Side-chain replacements in a nanobody modelled against Giardia RPB6

The target is DNA-directed RNA polymerase II RPB6 from Giardia.

Target sequence: MNQKDTSRTASLVVETGKPTGRERPRPADVRRTPPYLTRYEQARVLGARAYQLSMGAATTLTSVEKGGHLDPLVLARRELDNGDIPIIIRRYLPDGTYEDWSVPELQVIN

Starting nanobody, numbered sequentially along the chain: QVQLVESGGGLVQAEGSLRLSCLVSGDISSLDVAGWYRQAPGKQREFVARIFSGDNTKYADSVRGRFTISKDNSKKTLYLQMGSLQPEDTAVYYCRLLYRTAYWGQGTQVTVSS

The predicted pose of the binder on its target:
Amino acid sequence: MNQKDTSRTASLVVETGKPTGRERPRPADVRRTPPYLTRYEQARVLGARAYQLSMGAATTLTSVEKGGHLDPLVLARRELDNGDIPIIIRRYLPDGTYEDWSVPELQVIN
Amino acid sequence: QVQLVESGGGLVQAEGSLRLSCLVSGDISSLDVAGWYRQAPGKQREFVARIFSGDNTKYADSVRGRFTISKDNSKKTLYLQMGSLQPEDTAVYYCRLLYRTAYWGQGTQVTVSS
């Protein structure tokens, strides 16, 4: 695969916070931020996922779950409700580390 | 382009053990969100176990303490070690990978006799 791929494959990582470029990963077993998807993160994830789907990414919904819908935001919402959005949230911390959380492992709070 | 192939199913007596394997082939870089599901006859497919980046895991309550999910990124293989099997664990077991979309295997039958 070409390392500089200009295809419409969207990044699997959605970043929150302001990186300095020197951040080090925090191992998943010592992560300390809450295991909840914040309202702000939820909006970012839904937008990013809807964009991916609009550009031709395959949905994680089954045919039954999709129910004939084509609206990318509707599909993204249903994927989120299933806990099946394949996106990583990167949370930058003041101590110079970052935490990667998969969206499926975060609890959605309405 | 991505294929998942389960193996390791079969017939086993109650209280026995099986280890399922799921070989992932194709253009992927990691097994970041992967899991196992199962479907018994006449029932809906249900979640069994998931493994995430950093090897943290989730399990369905019905299998917690008896089943262990693991992965080997270098071999692109997902595992499910099933212990203390009961007749209620009889089902077709599917592996699943979330990588830009959901990929499913074709399933492997596990039958637990009493």
């Amino acid at each position: 695969m070409n390392q500089k791929d200009t295809s419409r494959t969207a990044s699997l990582v959605v970043e929150t916070g302001k990186p300095t470029g020197r951040e080090r990963p925090r191992p998943a077993d010592v992560r300390r931020t809450p295991p909840y998807l914040t309202r702000y993160e939820q909006a970012r994830v839904l937008g990013a996922r809807a964009y991916q789907l609009s550009m031709g990414a395959a949905t994680t919904l089954t045919s039954v779950e999709k129910g004939g819908h084509l609206d990318p935001l509707v599909l993204a919402r249903r994927e989120l409700d299933n806990g099946d959005i394949p996106i990583i949230i990167r949370r930058y911390l003041p101590d110079g580390t970052y935490e990667d959380w998969s969206v499926p492992e975060l609890q959605v709070i309405n | 382009q991505v294929q998942l192939v389960e193996s390791g199913g079969g017939l086993v007596q109650a209280e026995g053990s099986l280890r399922l394997s799921c070989l992932v082939s194709g253009d992927i870089s990691s097994l970041d969100v992967a899991g196992w599901y199962r479907q018994a006859p006449g029932k809906q497919r249900e979640f069994v176990a998931r493994i995430f980046s950093g090897d943290n895991t989730k399990y369905a309550d019905s299998v917690r303490g008896r089943f262990t999910i693991s992965k080997d990124n270098s071999k692109k293989t997902l595992y499910l070690q099933m212990g203390s099997l009961q007749p209620e664990d009889t089902a077709v077991y599917y592996c699943r990978l979330l990588y830009r979309t959901a990929y499913w295997g074709q399933g492997t039958q596990v039958t637990v006799s009493s």

Every structure and outcome here is a computer prediction, so any effect on binding is at best a reasonable guess and has not been measured.

The first variant puts alanine in place of the nanobody's Gly54, in CDR2, and is level with the parent sequence by the score. The glycine only grazes the target's Ala28, which sits in a loop, and the added methyl group packs against that residue. Such a small nonpolar contact apparently adds too little to matter, and Gly54 stays.

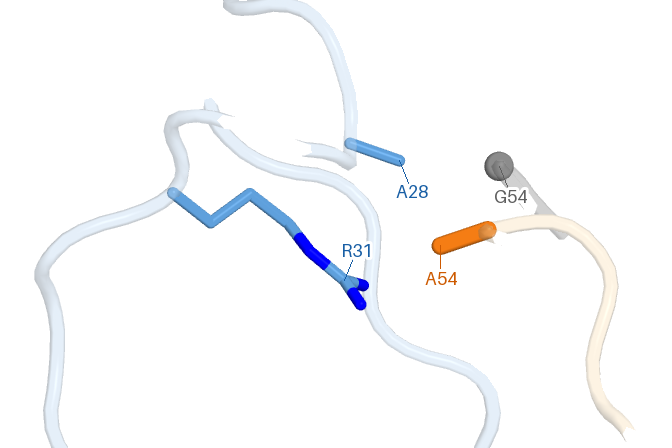
Alanine in place of Gly54 beside target Ala28 and Arg31, with the old residue in gray, the new one in orange and the target's residues in blue. Dashes in these pictures mark polar contacts in a single prediction; some don't hold up in repeat predictions, and the text doesn't count them.

With histidine in place of Leu98, in CDR3, the design is far inferior by the score. The leucine lies against three target loop residues, Thr60, Asp84 and Pro86, whereas the histidine variant cannot be placed on the target with confidence. A flat, polar ring may be a poor substitute for an aliphatic side chain next to a proline and a threonine, though without a reliable structure that remains an inference.

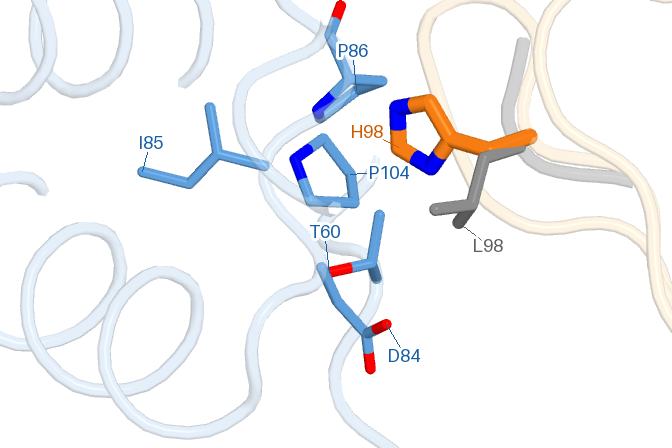
Histidine in place of Leu98, overlaid on the parent's pose, with target Thr60, Asp84, Ile85, Pro86 and Pro104.

Isoleucine in place of Leu98 is also far inferior by the score. Leucine's packing on the target's Thr60, Asp84 and Pro86 again gives way to an uncertain binding arrangement. The two side chains have the same size and similar hydrophobicity, so being nonpolar is evidently not enough here. Isoleucine branches one carbon closer to the backbone, which could alter both its reach and the shape of CDR3.

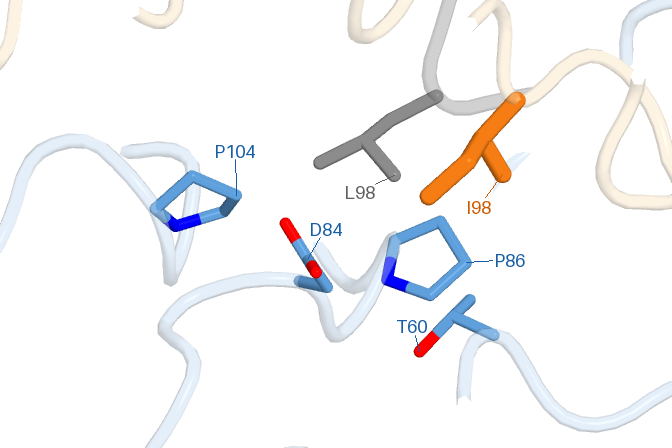
Isoleucine in place of Leu98, shown with target Thr60, Asp84, Pro86 and Pro104.

The next variant has tryptophan in place of Leu98, and by the score it is much inferior to the parent sequence. No dependable complex emerges, so there are no new contacts to compare with the leucine's. Tryptophan offers plenty of nonpolar surface, but its rigid double ring may not fit the space beside the target's Thr60 and Pro86.

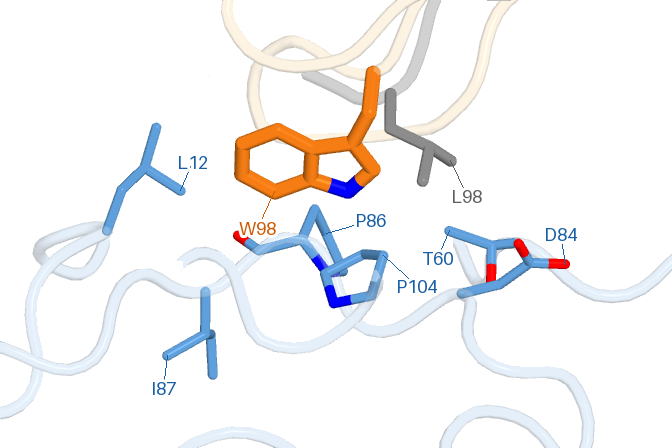
Tryptophan in place of Leu98, overlaid on the parent's pose, with target Leu12, Thr60, Asp84, Pro86, Ile87 and Pro104.

Asparagine in place of Leu98 gives a design that is inferior by the score, and by a wide margin. Its position on the target is unresolved too. Asparagine branches at the same carbon as leucine, but ends in a flat, polar amide where leucine has two methyl groups. Taken together, the replacements at this position suggest that the patch around the target's Thr60, Asp84 and Pro86 needs both leucine's shape and its nonpolar character. Leu98 is kept.

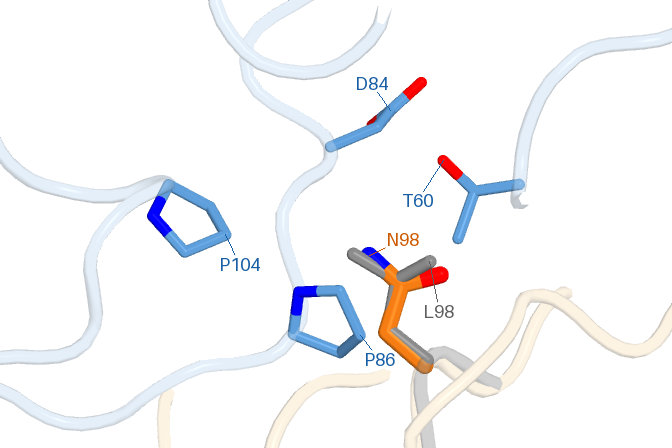
Asparagine in place of Leu98, overlaid on the parent's pose, with target Thr60, Asp84, Pro86 and Pro104.

In CDR2, asparagine in place of Phe52 is plainly inferior by the score. The phenylalanine ring rests on the target's Pro104 and Glu105, both in a helix, and the variant has no trustworthy pose. Aromatic rings pack well against proline and against the carbon stem of glutamate. A short amide probably cannot cover the same surface, so the parent sequence retains Phe52.

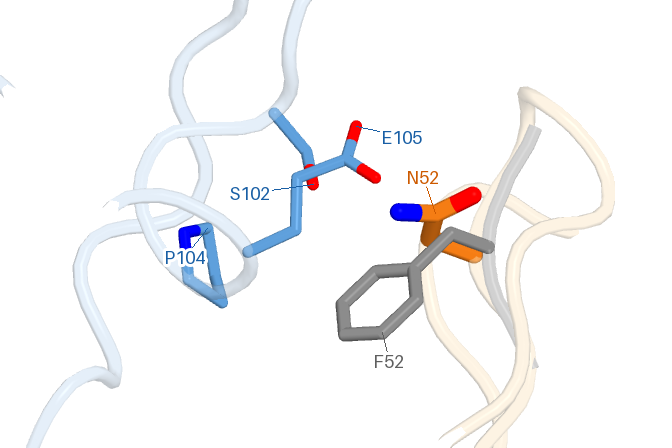
Asparagine in place of Phe52, overlaid on the parent's pose, with target Ser102, Pro104 and Glu105.

Proline in place of Val33, in CDR1, leaves the design far inferior by the score. The valine packs on the same target Pro104 that Phe52 touches, and with proline the prediction does not settle on how the two proteins meet. Proline is also small and nonpolar, but it restricts the backbone and lacks an amide hydrogen. The cost could therefore come from a distorted CDR1 as well as from lost packing, and Val33 remains.

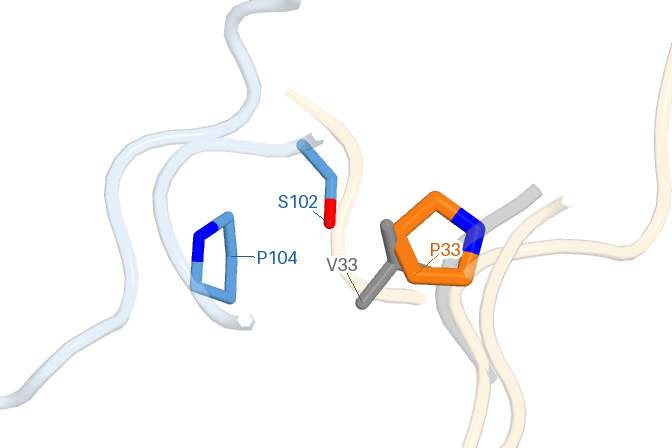
Proline in place of Val33, overlaid on the parent's pose, with target Ser102 and Pro104.

A variant with phenylalanine in place of Thr101, in CDR3, is greatly inferior by the score. In the parent sequence, the threonine hydrogen-bonds to the backbone of the target's Ala58 and Thr59 and packs on Ala58. The variant yields no reliable interface. Exposed loop backbone suits a small polar partner, and a phenyl ring is both much bulkier and without a hydrogen-bonding group.

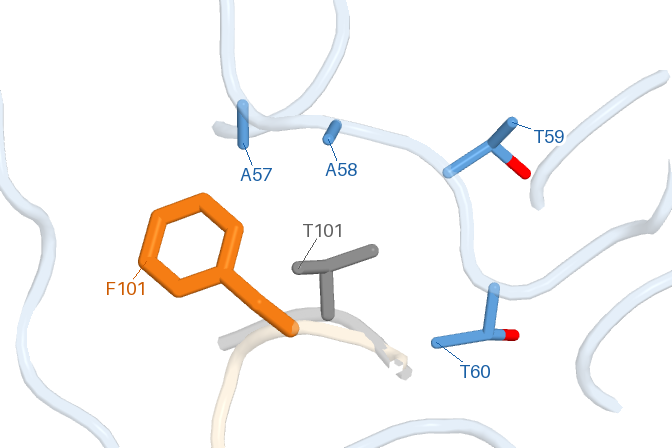
Phenylalanine in place of Thr101, overlaid on the parent's pose, with target Ala57, Ala58, Thr59 and Thr60.

Tyrosine in place of Thr101 is clearly inferior by the score, though less so than phenylalanine. Its docking is likewise uncertain. Tyrosine has a hydroxyl, but holds it much farther from the main chain than threonine does, probably too far to reproduce the bonds to the target's Ala58 and Thr59. Both results are consistent with a site that dislikes a large ring, although no contacts are available to explain the gap between them. Thr101 stays.

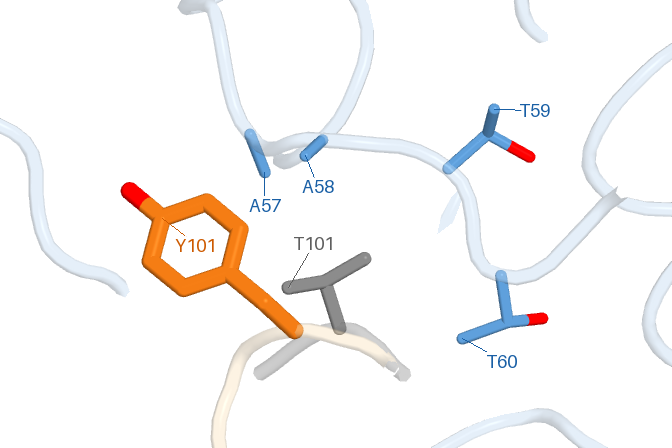
Tyrosine in place of Thr101, overlaid on the parent's pose, with target Ala57, Ala58, Thr59 and Thr60.

Leucine in place of Ser53, in CDR2, is far superior by the score. The serine makes only glancing contact with the target's Ala28, while the leucine packs on Asp100 and Trp101 in a target strand. The likely benefit is that a longer, nonpolar side chain covers surface that serine leaves unused, right next to the binder's Phe52. This variant becomes the parent sequence.

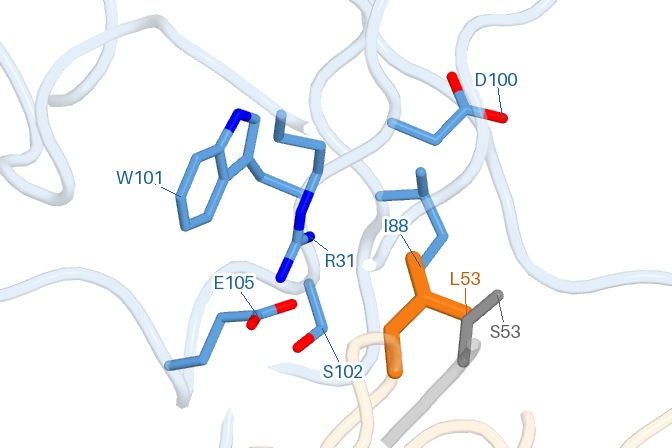
Leucine in place of Ser53, shown with target Arg31, Ile88, Asp100, Trp101, Ser102 and Glu105.

On that background, glycine in place of the binder's Arg100, in CDR3, is plainly superior by the score. The arginine, which packs on the target's Thr9 in the starting design, hydrogen-bonds to the backbone of target Ala10 in the current parent sequence. The glycine instead uses its own backbone to hydrogen-bond to target Ser11. Glycine can adopt backbone angles that other residues find costly, which may let CDR3 settle better against this loop near the target's N-terminus. The parent sequence now carries both Leu53 and Gly100.

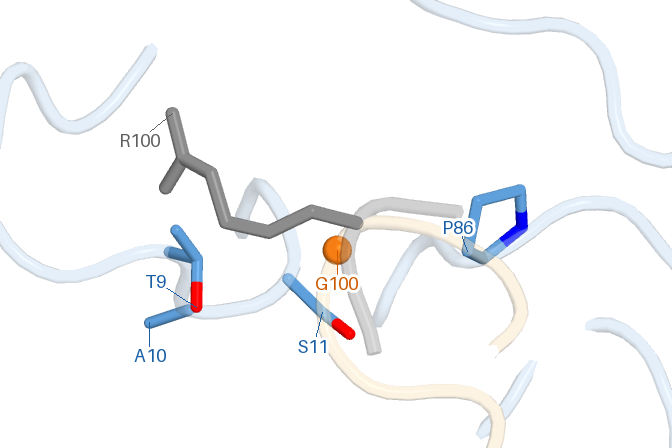
Glycine in place of Arg100, shown with target Thr9, Ala10, Ser11 and Pro86.

Arginine in place of Ser30, in CDR1, makes no real difference by the score. The serine has no consistent contact with the target, whereas the arginine packs on the target's Asp100 and forms a salt bridge with it. However, it also comes close to the positive charge of target Arg90, and elsewhere the binder's Ala102 loses its packing on target Thr60. These gains and losses may cancel, which is a reason to look at a new salt bridge together with its surroundings. The replacement is not carried forward.

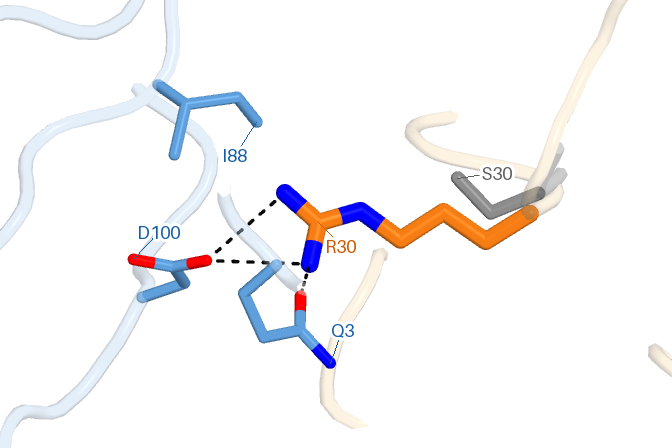
Arginine in place of Ser30, shown with target Gln3, Ile88 and Asp100.

By the score, methionine in place of Asp27, also in CDR1, is about equal to the parent sequence. Both residues merely brush the target's Thr9. Exchanging a negative charge for a flexible nonpolar chain is a big chemical change, but this position seems too peripheral for it to count. The parent sequence keeps Asp27.

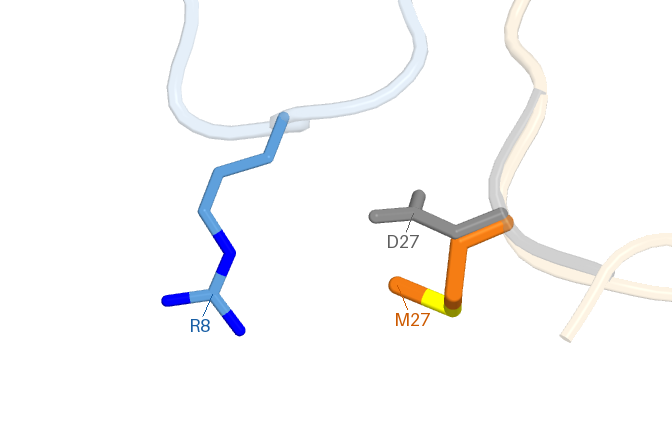
Methionine in place of Asp27, shown with target Arg8.

Serine in place of Phe52 is far inferior by the score. The serine still touches the target's Glu105, but the packing on Pro104 is gone, and the binder's Arg50 loses its hydrogen bond to the backbone of target Gly83. As with asparagine, a small polar residue seems unable to do the ring's job. The lost Arg50 bond further suggests that Phe52 helps position the neighboring part of the interface, and the phenylalanine is retained.

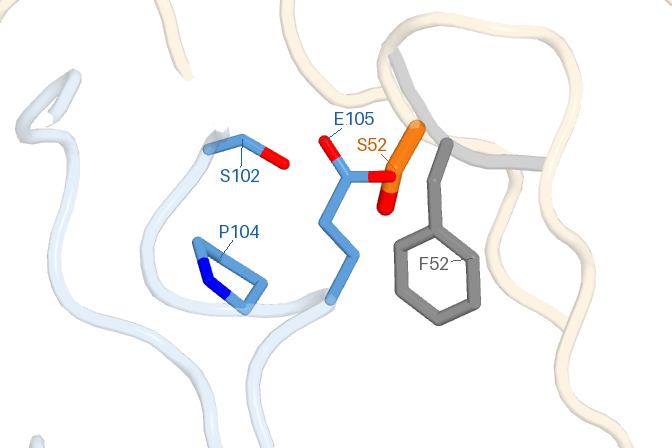
Serine in place of Phe52, shown with target Ser102, Pro104 and Glu105.

With glycine in place of Ser29, in CDR1, the design is essentially unchanged by the score. Neither residue keeps up a contact with the target. Removing the side chain and loosening the backbone appear to matter little here, so the parent sequence stays as it is.

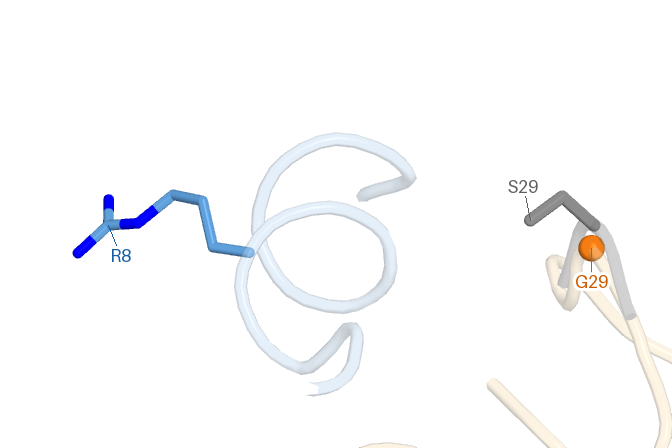
Glycine in place of Ser29, shown with target Arg8.

Serine in place of the binder's Gly100 is much inferior by the score. The glycine's backbone hydrogen-bonds to target Ser11, but the serine variant has no well-defined placement. Simple crowding is an incomplete explanation, because the far larger arginine can sit at this position. Perhaps glycine allows a favorable backbone shape and arginine partly compensates with a contact of its own, while serine does neither. The contacts cannot settle this, and Gly100 is kept.

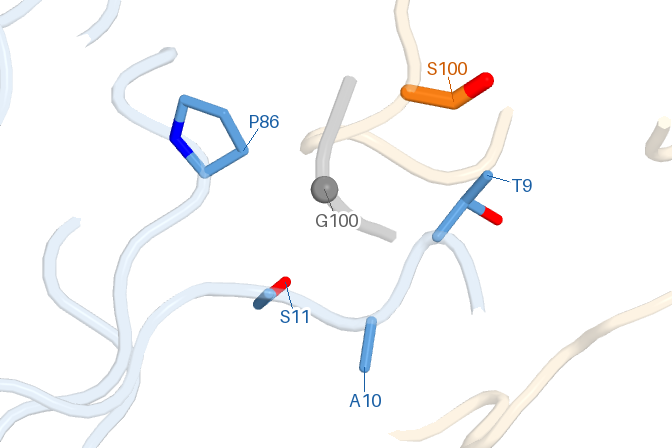
Serine in place of Gly100, overlaid on the parent's pose, with target Thr9, Ala10, Ser11 and Pro86.

The best design overall has leucine in place of Ser53 and glycine in place of Arg100. It is far superior to the starting nanobody by the score, and its interface is predicted with moderate confidence.

Final sequence: QVQLVESGGGLVQAEGSLRLSCLVSGDISSLDVAGWYRQAPGKQREFVARIFLGDNTKYADSVRGRFTISKDNSKKTLYLQMGSLQPEDTAVYYCRLLYGTAYWGQGTQVTVSS

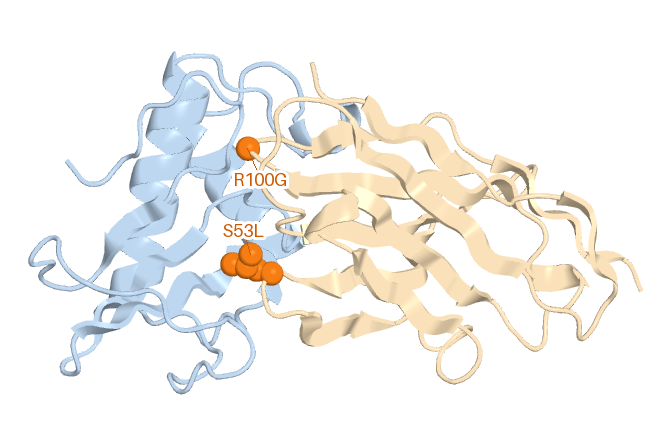
The whole final complex, with the target in pale blue, the nanobody in pale orange and the positions that differ from the start as orange spheres.

For this target, the predictions favor nonpolar cover over the stretch from its Asp100 to its Glu105. The binder supplies this with valine at 33 on Pro104, phenylalanine at 52 on Pro104 and Glu105, and leucine at 53 on Asp100 and Trp101. The target's Asp84 takes salt bridges from the binder's Arg50 and Arg96, and Arg50 also bonds to the backbone of target Gly83, though neither arginine is tested by replacement. Binder position 98, which packs on that same Asp84 in the final model, favors leucine over even its close relative isoleucine.

At the target's N-terminal loop, the predictions favor glycine at binder position 100, with its backbone bonded to Ser11. The binder's Asp32 also bonds to Ser11 and packs on target Ile88, its Tyr99 lies on target Thr9 and Ala10, and its Ala102 rests on target Thr60. Those three residues are also untested. Threonine is preferred to aromatic rings at binder position 101, although its initial contacts are not among those of the final model.

The replacements tried at binder positions 27, 29, 30 and 54 bring no predicted gain. The changes to avoid, as modelled, are proline at 33, small polar residues at 52, departures from leucine at 98, serine at 100 and large rings at 101.